# Mutations in a minibinder against 3-oxoacyl-[acyl-carrier-protein] reductase

Target, 3-oxoacyl-[acyl-carrier-protein] reductase: MVDLRNQIAIITGAGRGIGFATAKILGGYGATPIICDVLPESELSKTIDHLQSNGIDSFSYRVDVTNKEQIDKMVQDVLERWGHIDILVNNAGLTRDAALLRMKDEDWHLVLNVCLQGTYQCTKSVLKSMVKRRYGRIINISSVVGVIGNAGQVNYSSAKAAIIGFTKSLAREIASRGITVNAIAPGFFDTDMTRNLPEAIKEGWINQIPVGRLGQPEEIAEAVAFLSSQAAAYITGQTLHINGGMVMY

Starting minibinder, 92 residues: GQQELVKALIDAIPVFGFYNVMKAAAKYFYEERKDLVKSGKLSKKKAKKMFKQLYKDLQKEFAKKYGEDERKDNFGDIKDYWKKVLKELLAQ

A model of the two together, with the target as the first chain:
Amino acid sequence: MVDLRNQIAIITGAGRGIGFATAKILGGYGATPIICDVLPESELSKTIDHLQSNGIDSFSYRVDVTNKEQIDKMVQDVLERWGHIDILVNNAGLTRDAALLRMKDEDWHLVLNVCLQGTYQCTKSVLKSMVKRRYGRIINISSVVGVIGNAGQVNYSSAKAAIIGFTKSLAREIASRGITVNAIAPGFFDTDMTRNLPEAIKEGWINQIPVGRLGQPEEIAEAVAFLSSQAAAYITGQTLHINGGMVMY
Amino acid sequence: GQQELVKALIDAIPVFGFYNVMKAAAKYFYEERKDLVKSGKLSKKKAKKMFKQLYKDLQKEFAKKYGEDERKDNFGDIKDYWKKVLKELLAQ
């Protein structure tokens, strides 16, 4: 059984979607989720209220993962308040789709900065504390499109593929320090953003999925919870592909 | 209605990608109406008008969320695909 009592978990992009589901599931196992997002304070307050109404002690920071100073201030404040950071989930990301021939340089840089640079910056900011304590769990959210590609998403696919390489290299570097570093590559997931689509539209995507349905954000969140646990101490440098059998590695 | 469909499609872009969502929307329109066009229950003129209106509504809703510059760039990229799907629908 997963037990995350007394664990402090920073989750980026946690105001909605997979990030929010992750905060809720880790909190349900006893962790204190620290919500990191760029959403307005009024939206983050709603996220915290929801978690607290479910008995989950939590806190939020309005942080842009492309801003090193904001990240460092959050990490410093978390260390002052709780004394340690046990879990980092790098989930913040965004897309700016375009065919390569007309992709703007700024959209190339923006997507890489949020997805890849943000992962690098948040990880670097927490790492010294984890090394000193000889304990940590770093989970990087990649994507199936980082493995198989997606038309119009050369920037996003590149960033998500790069996260897999980042995960492997860092895992080798710090494994002797009691820290694991793993990636999750989600396939297609059902969210509040997709629930109102006609089933006929969804069927086109579902037909590519052997399980025969879209995944639920909680199914990613449970995998994050397992990789965050003591039981996962021998799992490092790995990418867990969670896609209902759509692709296999 | 169509306003709700359009919003749902635009909201799905972060999940499935712009290209996938826009191709699915065009294909959905085609599949829902190809037999009606073939049988004459939906005139080719009306089908063309409805298809073009869907395309316009998607652009409008996209621009609200992502801005006009992004609308021009992204929809310029899928224009030929949408024209191809319309041509196939009207050939019924």

The site has two chemically different sides. Binder helices 1 and 2 lie against a largely hydrophobic surface that includes target Phe188, Met193, Leu197, Pro198, Ile201 and Trp205. Binder helix 4 faces a charged stretch carrying target Asp97, Arg102, Lys104 and Asp107. The start of helix 2 also reaches target Asp97 and the target loop around Asn150 and Ala151.

All structures and binding effects described here come from computation, and none has been measured. Each round mutates the parent sequence, meaning the best design so far, and is compared with it.

1. Binder tyrosine 19 to phenylalanine leaves predicted binding about the same. In helix 2, the tyrosine rests against target Ala151, and the phenylalanine keeps that contact while adding target Gly152. The hydroxyl appears dispensable in this setting, but removing it brings no clear advantage, so the starting design remains the parent sequence.

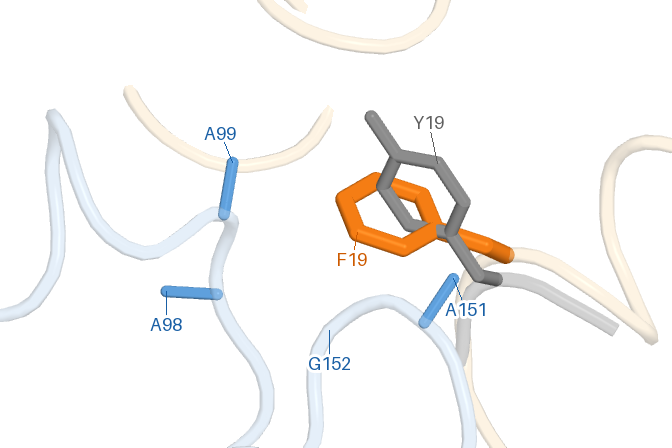
Binder tyrosine 19 to phenylalanine, with the old side chain in gray, the new one in orange, and target Ala98, Ala99, Ala151 and Gly152 in blue. Throughout, dashed lines are the polar contacts of just the one model drawn; the discussion ignores those that don't recur across predictions.

2. Binder valine 15 to glutamine, together with aspartate 73 to arginine, is favored by the calculation. In helix 1, Val15 touches target Met193 and Thr194, whereas Gln15 reaches target Phe188 and Phe189 and hydrogen-bonds to the latter's backbone. In helix 4, Asp73 has a backbone hydrogen bond to target Arg102 and a salt bridge with target Lys104. Arg73 gives up both and lies against that like-charged lysine. Binder Ala24 also loses touch with target Trp205. The glutamine's hydrogen bond is a plausible benefit, although this round cannot separate the mutations. Both are carried forward.

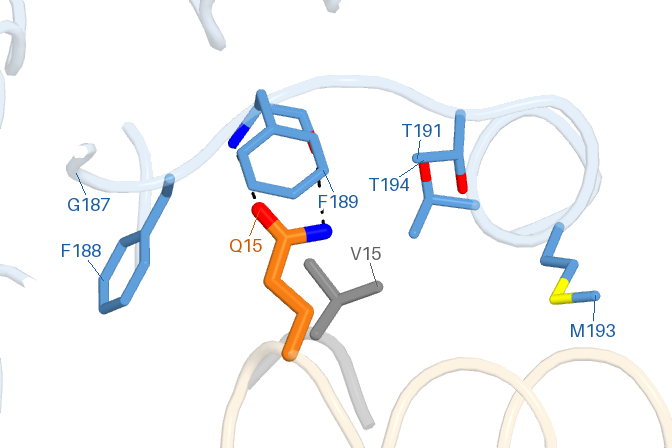
Binder valine 15 to glutamine, beside target Phe188, Phe189, Met193 and Thr194.

3. With binder leucine 9 to lysine and aspartate 11 to glutamate, predicted binding is much weaker. In the parent sequence, these helix 1 residues meet nonpolar side chains: Leu9 lies on target Leu197 and Ile201, and Asp11 on target Met193. The variant cannot be placed reliably, so its contacts are unknown. Burying a lysine in a hydrophobic patch is a likely cost, but the glutamate may contribute. Neither is kept.

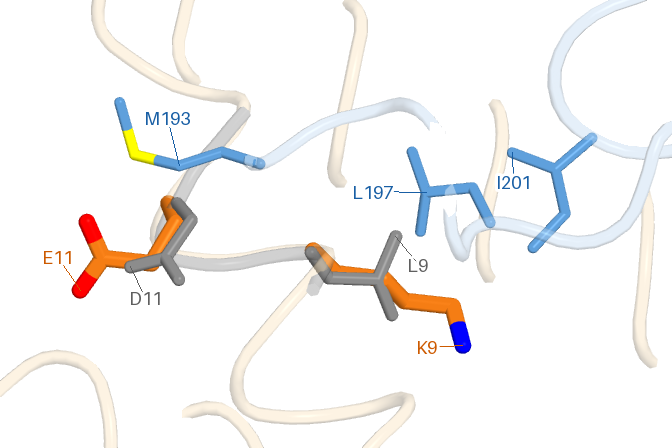
Binder leucine 9 to lysine and aspartate 11 to glutamate, with target Met193, Leu197 and Ile201.

4. The pairing of binder glutamine 15 to phenylalanine with arginine 73 to tryptophan is disfavored by the calculation. Phe15 touches target Met193 in place of Phe188 and Phe189, and its side chain cannot supply the glutamine's hydrogen bond. Trp73 leaves target Lys104 for Ala99, Leu101 and Arg102, while binder Phe16 loses its backbone hydrogen bond to target Asn150. The new packing may not repay the lost polar bonds. The parent sequence stands.

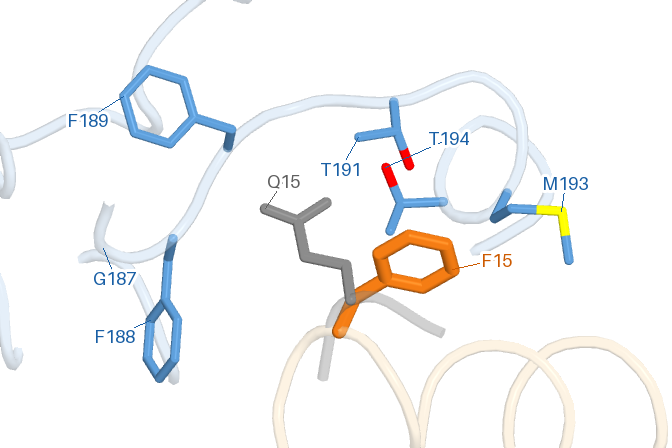
Binder glutamine 15 to phenylalanine, near target Phe188, Phe189 and Met193.

5. Predicted binding is weaker after binder aspartate 77 to isoleucine. The helix 4 aspartate forms a salt bridge with target Arg102. Isoleucine still touches that arginine and adds target Ala98, but offers no opposite charge, and the hydrogen bond from binder Asn74 to the backbone of target Asp97 disappears too. Charge pairing seems more useful here than extra nonpolar contact, and Asp77 stays.

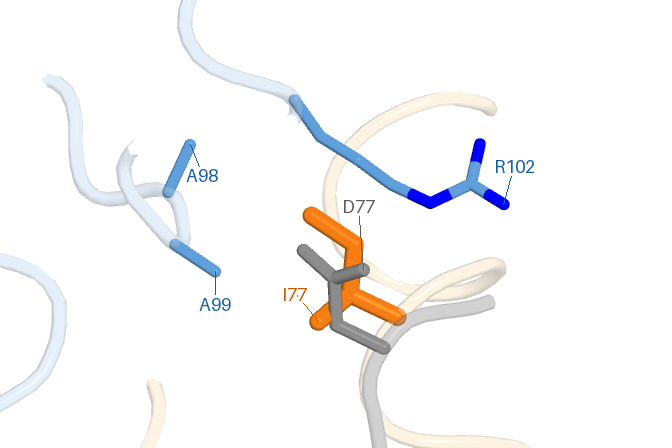
Binder aspartate 77 to isoleucine, with target Ala98, Ala99 and Arg102.

6. Binder phenylalanine 16 to valine makes little difference to the calculation. The helix 1 phenylalanine contacts target Phe188, Thr194, Trp205 and Leu214, and its backbone bonds to target Asn150. Valine retains only the Trp205 contact. Nearby, binder Gln15 trades its aromatic packing for a hydrogen bond to target Thr191, binder Pro14 replaces Asp11 against target Met193, and binder Ala12 reaches target Leu197. These adjustments may offset the missing ring. The mutation is not carried forward.

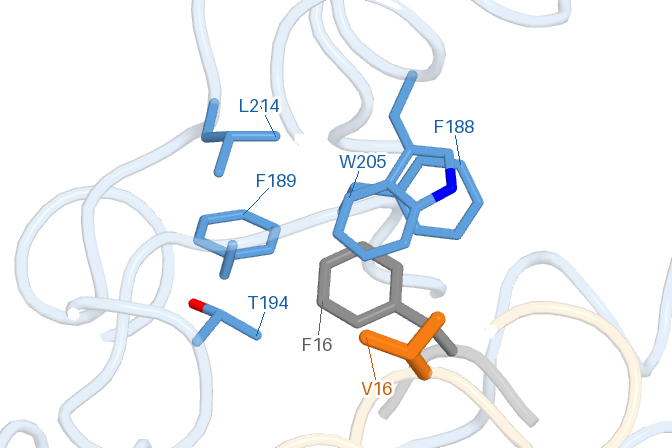
Binder phenylalanine 16 to valine, among target Phe188, Thr194, Trp205 and Leu214.

7. For binder arginine 73 to glutamine, predicted binding is essentially unchanged. The arginine lies against target Lys104, whereas the neutral glutamine rests on target Arg102. Removing the like-charge pairing brings no evident gain, which suggests that a positive charge here is neither essential nor very costly. The parent sequence keeps Arg73.

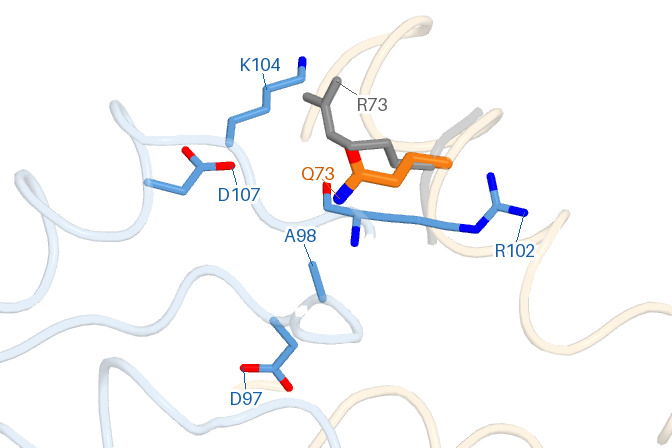
Binder arginine 73 to glutamine, with target Asp97, Arg102, Lys104 and Asp107.

8. Binder tyrosine 19 to phenylalanine, now alongside Gln15 and Arg73, gives stronger predicted binding. Here the tyrosine hydrogen-bonds to the backbone of target Ala99 and touches target Ala151 and Gly152. Phenylalanine gives up the bond and fits against all three, while binder Phe16 loses contact with target Leu214. A plain ring may suit these small residues because it has no hydroxyl to strip of water. The same mutation is neutral in round 1, so any such benefit depends on the surrounding sequence. Phe19 joins the parent sequence.

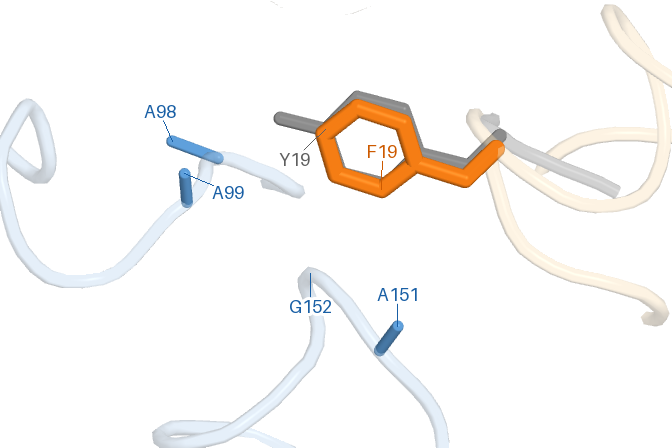
Binder tyrosine 19 to phenylalanine, beside target Ala98, Ala99, Ala151 and Gly152.

9. On its own, binder arginine 73 to tryptophan is strongly disfavored by the calculation. Both side chains contact target Arg102 and Lys104, so the local partners explain little. Elsewhere, binder Phe16 regains target Leu214, but two hydrogen bonds vanish: binder Phe16 to target Asn150, and binder Asn74 to target Asp97. The rigid indole may shift the binder in a way that flexible arginine and glutamine do not. Arg73 remains.

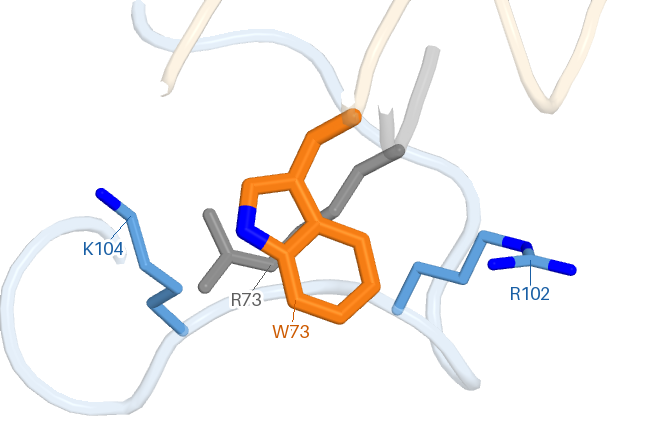
Binder arginine 73 to tryptophan, with target Arg102 and Lys104.

10. Predicted binding is far weaker with binder leucine 9 to isoleucine and tyrosine 28 to lysine. Ile9 keeps target Leu197 and adds Ile201. In helix 2, Lys28 meets target Pro198, Ala200 and Ile201, just as the tyrosine does. Other contacts are mostly gained, although binder Asp11 leaves target Met193, so the contacts do not account for the drop. Lysine may cover this nonpolar patch poorly, or the branched isoleucine may strain helix 1. Both are dropped.

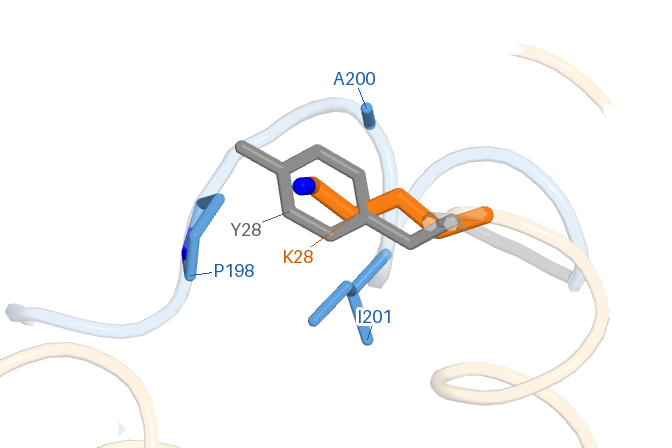
Binder tyrosine 28 to lysine, against target Pro198, Ala200 and Ile201.

11. The calculation is indifferent to binder glutamate 70 to arginine. In helix 4, the glutamate pairs with target Lys104 but sits near the like-charged target Asp107. Arginine lies against target Arg96, another like charge. Binder Arg73 exchanges its contact with target Arg102 for a salt bridge to Asp107, and binder Gly76 and Asp77 gain hydrogen bonds to target Arg102 and Ala99, respectively. One electrostatic compromise may simply replace another, and the parent sequence is unchanged.

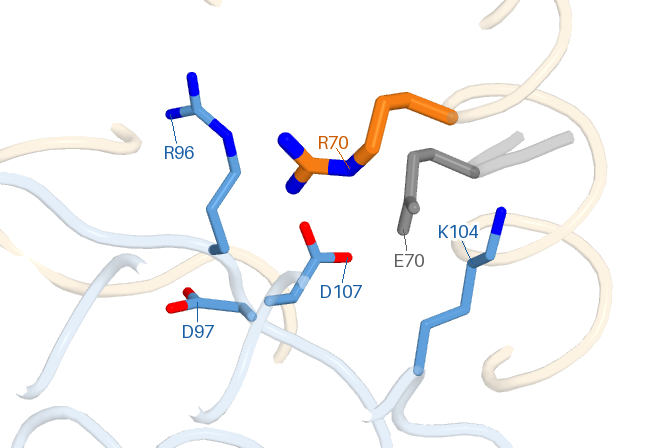
Binder glutamate 70 to arginine, with target Arg96, Asp97, Lys104 and Asp107.

12. Returning binder glutamine 15 to valine makes predicted binding weaker. Valine settles on target Met193 and Thr194, giving up target Phe188, Phe189 and the backbone hydrogen bond. Small contact gains at binder Ala12, Pro14 and Phe16 apparently fail to compensate. This single change supports a contribution from Gln15 in round 2, probably through its reach and its amide group. The glutamine is retained.

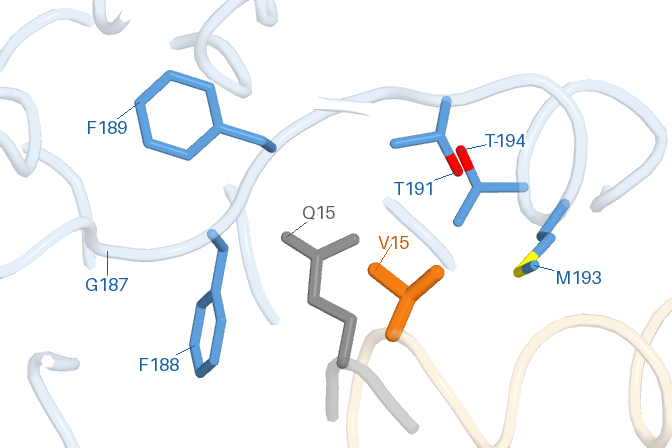
Binder glutamine 15 to valine, near target Phe188, Phe189, Met193 and Thr194.

13. Binder glycine 17 to histidine plus tyrosine 66 to tryptophan is heavily disfavored by the calculation. Gly17, in the loop between helices 1 and 2, only grazes target Asp97, Asn150 and Gln153, and Tyr66 in helix 3 lightly brushes target Arg96. No dependable bound arrangement emerges for the variant. The turn may need glycine's small size or backbone freedom, but an effect of the tryptophan cannot be excluded. Neither goes forward.

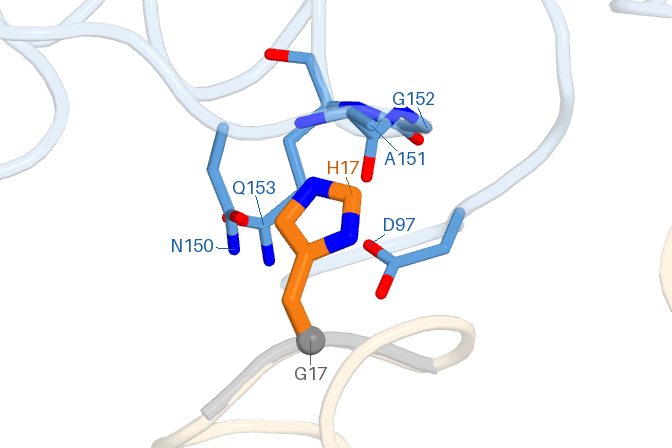
Binder glycine 17 to histidine, overlaid on the parent sequence's pose, with target Asp97, Asn150 and Gln153.

14. Changing binder aspartate 77 to tryptophan leaves predicted binding weaker. The indole spreads over target Ala99, Leu101 and Arg102, but the salt bridge to Arg102 is gone, and binder Arg73 no longer touches that residue. As with isoleucine in round 5, more hydrophobic contact seems a poor substitute for the carboxylate. Asp77 is kept.

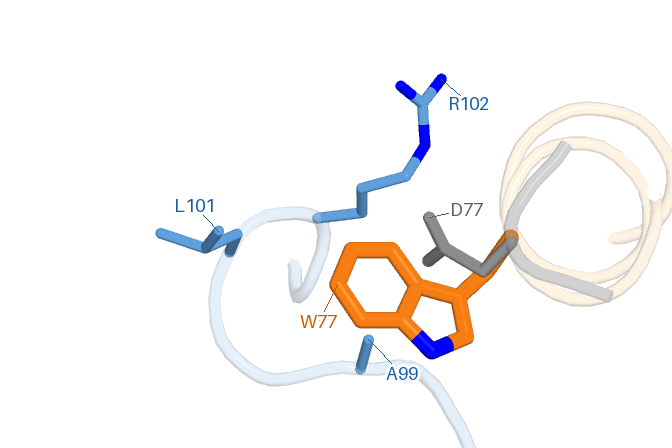
Binder aspartate 77 to tryptophan, beside target Ala99, Leu101 and Arg102.

15. Combining binder glutamine 15 to glycine with asparagine 74 to glutamine gives much weaker predicted binding. Gly15 has no lasting contact with the target, and Gln74 in helix 4 touches target Asp97 without the asparagine's hydrogen bond to its backbone. Binder Phe16 and Asn20 both lose their bonds to target Asn150. Binder Glu70 also loses its salt bridge, though Arg73 gains one with target Asp107. The loss of several hydrogen bonds probably matters, but each mutation's share is unresolved. Both are discarded.

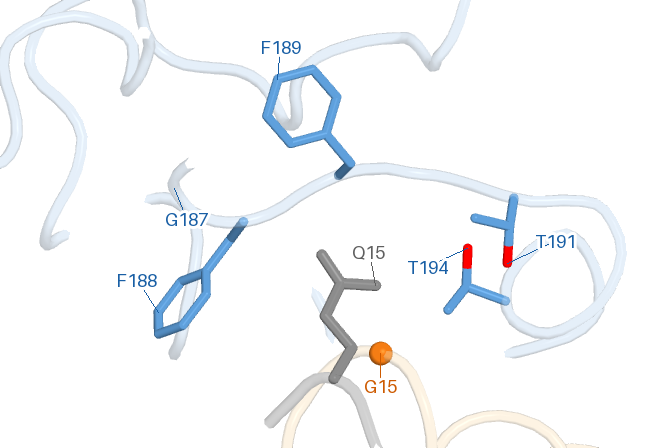
Binder glutamine 15 to glycine, with target Phe188, Phe189, Thr191 and Thr194.

16. Binder alanine 8 to phenylalanine and proline 14 to tyrosine are jointly disfavored by the calculation. Both lie in helix 1. Phe8 meets target Asn196 and Leu197, as alanine does. Pro14 only skims target Thr95 and Gln153, whereas Tyr14 rests on target Leu94 and Thr95 and hydrogen-bonds to the backbone of target Gly93. These added contacts do not explain the result, which might reflect crowding or an altered helix end. The parent sequence stays as it is.

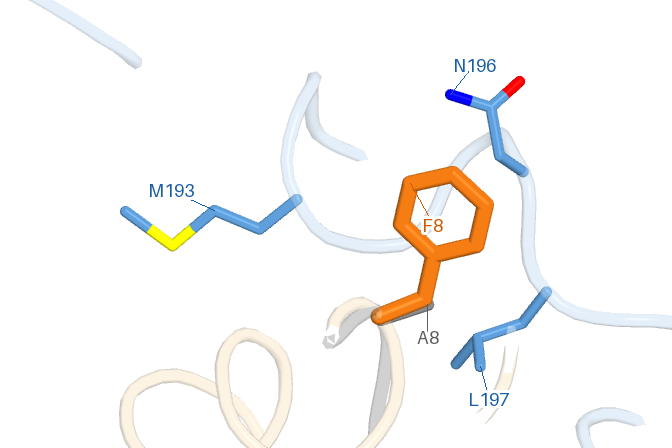
Binder alanine 8 to phenylalanine, near target Met193, Asn196 and Leu197.

17. With binder glutamate 70 to serine, predicted binding is much stronger. Serine makes only glancing contact with target Asp97, giving up both the salt bridge to target Lys104 and the closeness to like-charged Asp107. Binder Asp69 takes over the pairing with Lys104, binder Arg73 hydrogen-bonds to the backbone of target Arg102, and binder Tyr66 settles against target Arg96. A small neutral residue may avoid the repulsion that both glutamate and arginine meet here, while leaving its neighbors room to engage. Ser70 is carried forward.

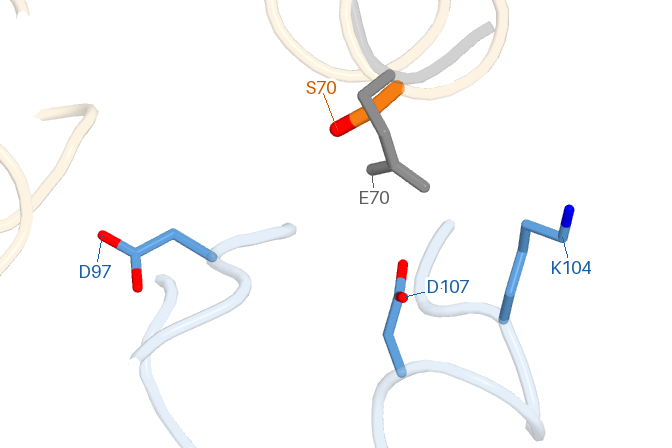
Binder glutamate 70 to serine, with target Asp97, Lys104 and Asp107.

The best design overall comes from round 17 and differs from the start by Gln15, Phe19, Ser70 and Arg73. Its predicted binding is much stronger than that of the starting design, and its interface is modelled with confidence.

Final minibinder: GQQELVKALIDAIPQFGFFNVMKAAAKYFYEERKDLVKSGKLSKKKAKKMFKQLYKDLQKEFAKKYGEDSRKRNFGDIKDYWKKVLKELLAQ

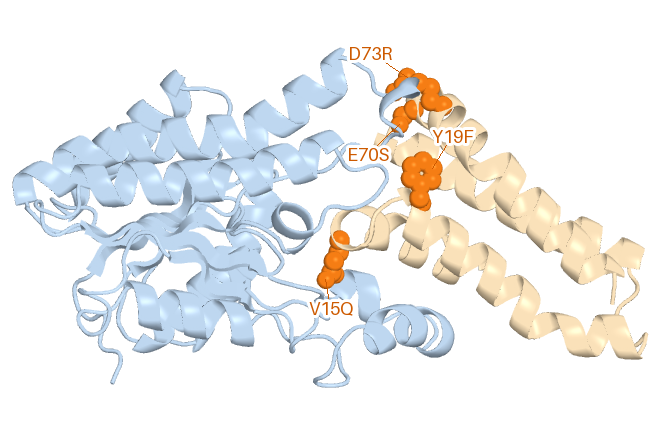
The whole final complex, with the target in pale blue, the binder in pale orange, and side chains that differ from the start as orange spheres.

On the hydrophobic side of this target, the predictions favor nonpolar coverage with well-placed hydrogen bonds. Binder Leu5, Ala8, Leu9 and Tyr28 cover the stretch from target Asn196 to Ile201, while binder Phe16 and Val21 meet target Trp205. Binder position 16 tolerates valine, but position 15 does best with glutamine, which reaches the backbone of target Phe189. Once Gln15 and Arg73 are present, phenylalanine is preferred at binder position 19. Hydrogen bonds from binder Phe16 and Asn20 to target Asn150, and from binder Phe18 and Asn74 to target Asp97, complete the middle of the modelled interface.

On the charged side, the predictions favor aspartate at binder position 77 opposite target Arg102, a small neutral serine at 70, and a flexible polar residue such as arginine or glutamine at 73. They argue against hydrophobic replacements at 77 and tryptophan at 73. On the less certain evidence of paired mutations, they also discourage lysine at binder positions 9 and 28, larger rings at 8, 14, 17 and 66, and lengthening Asn74.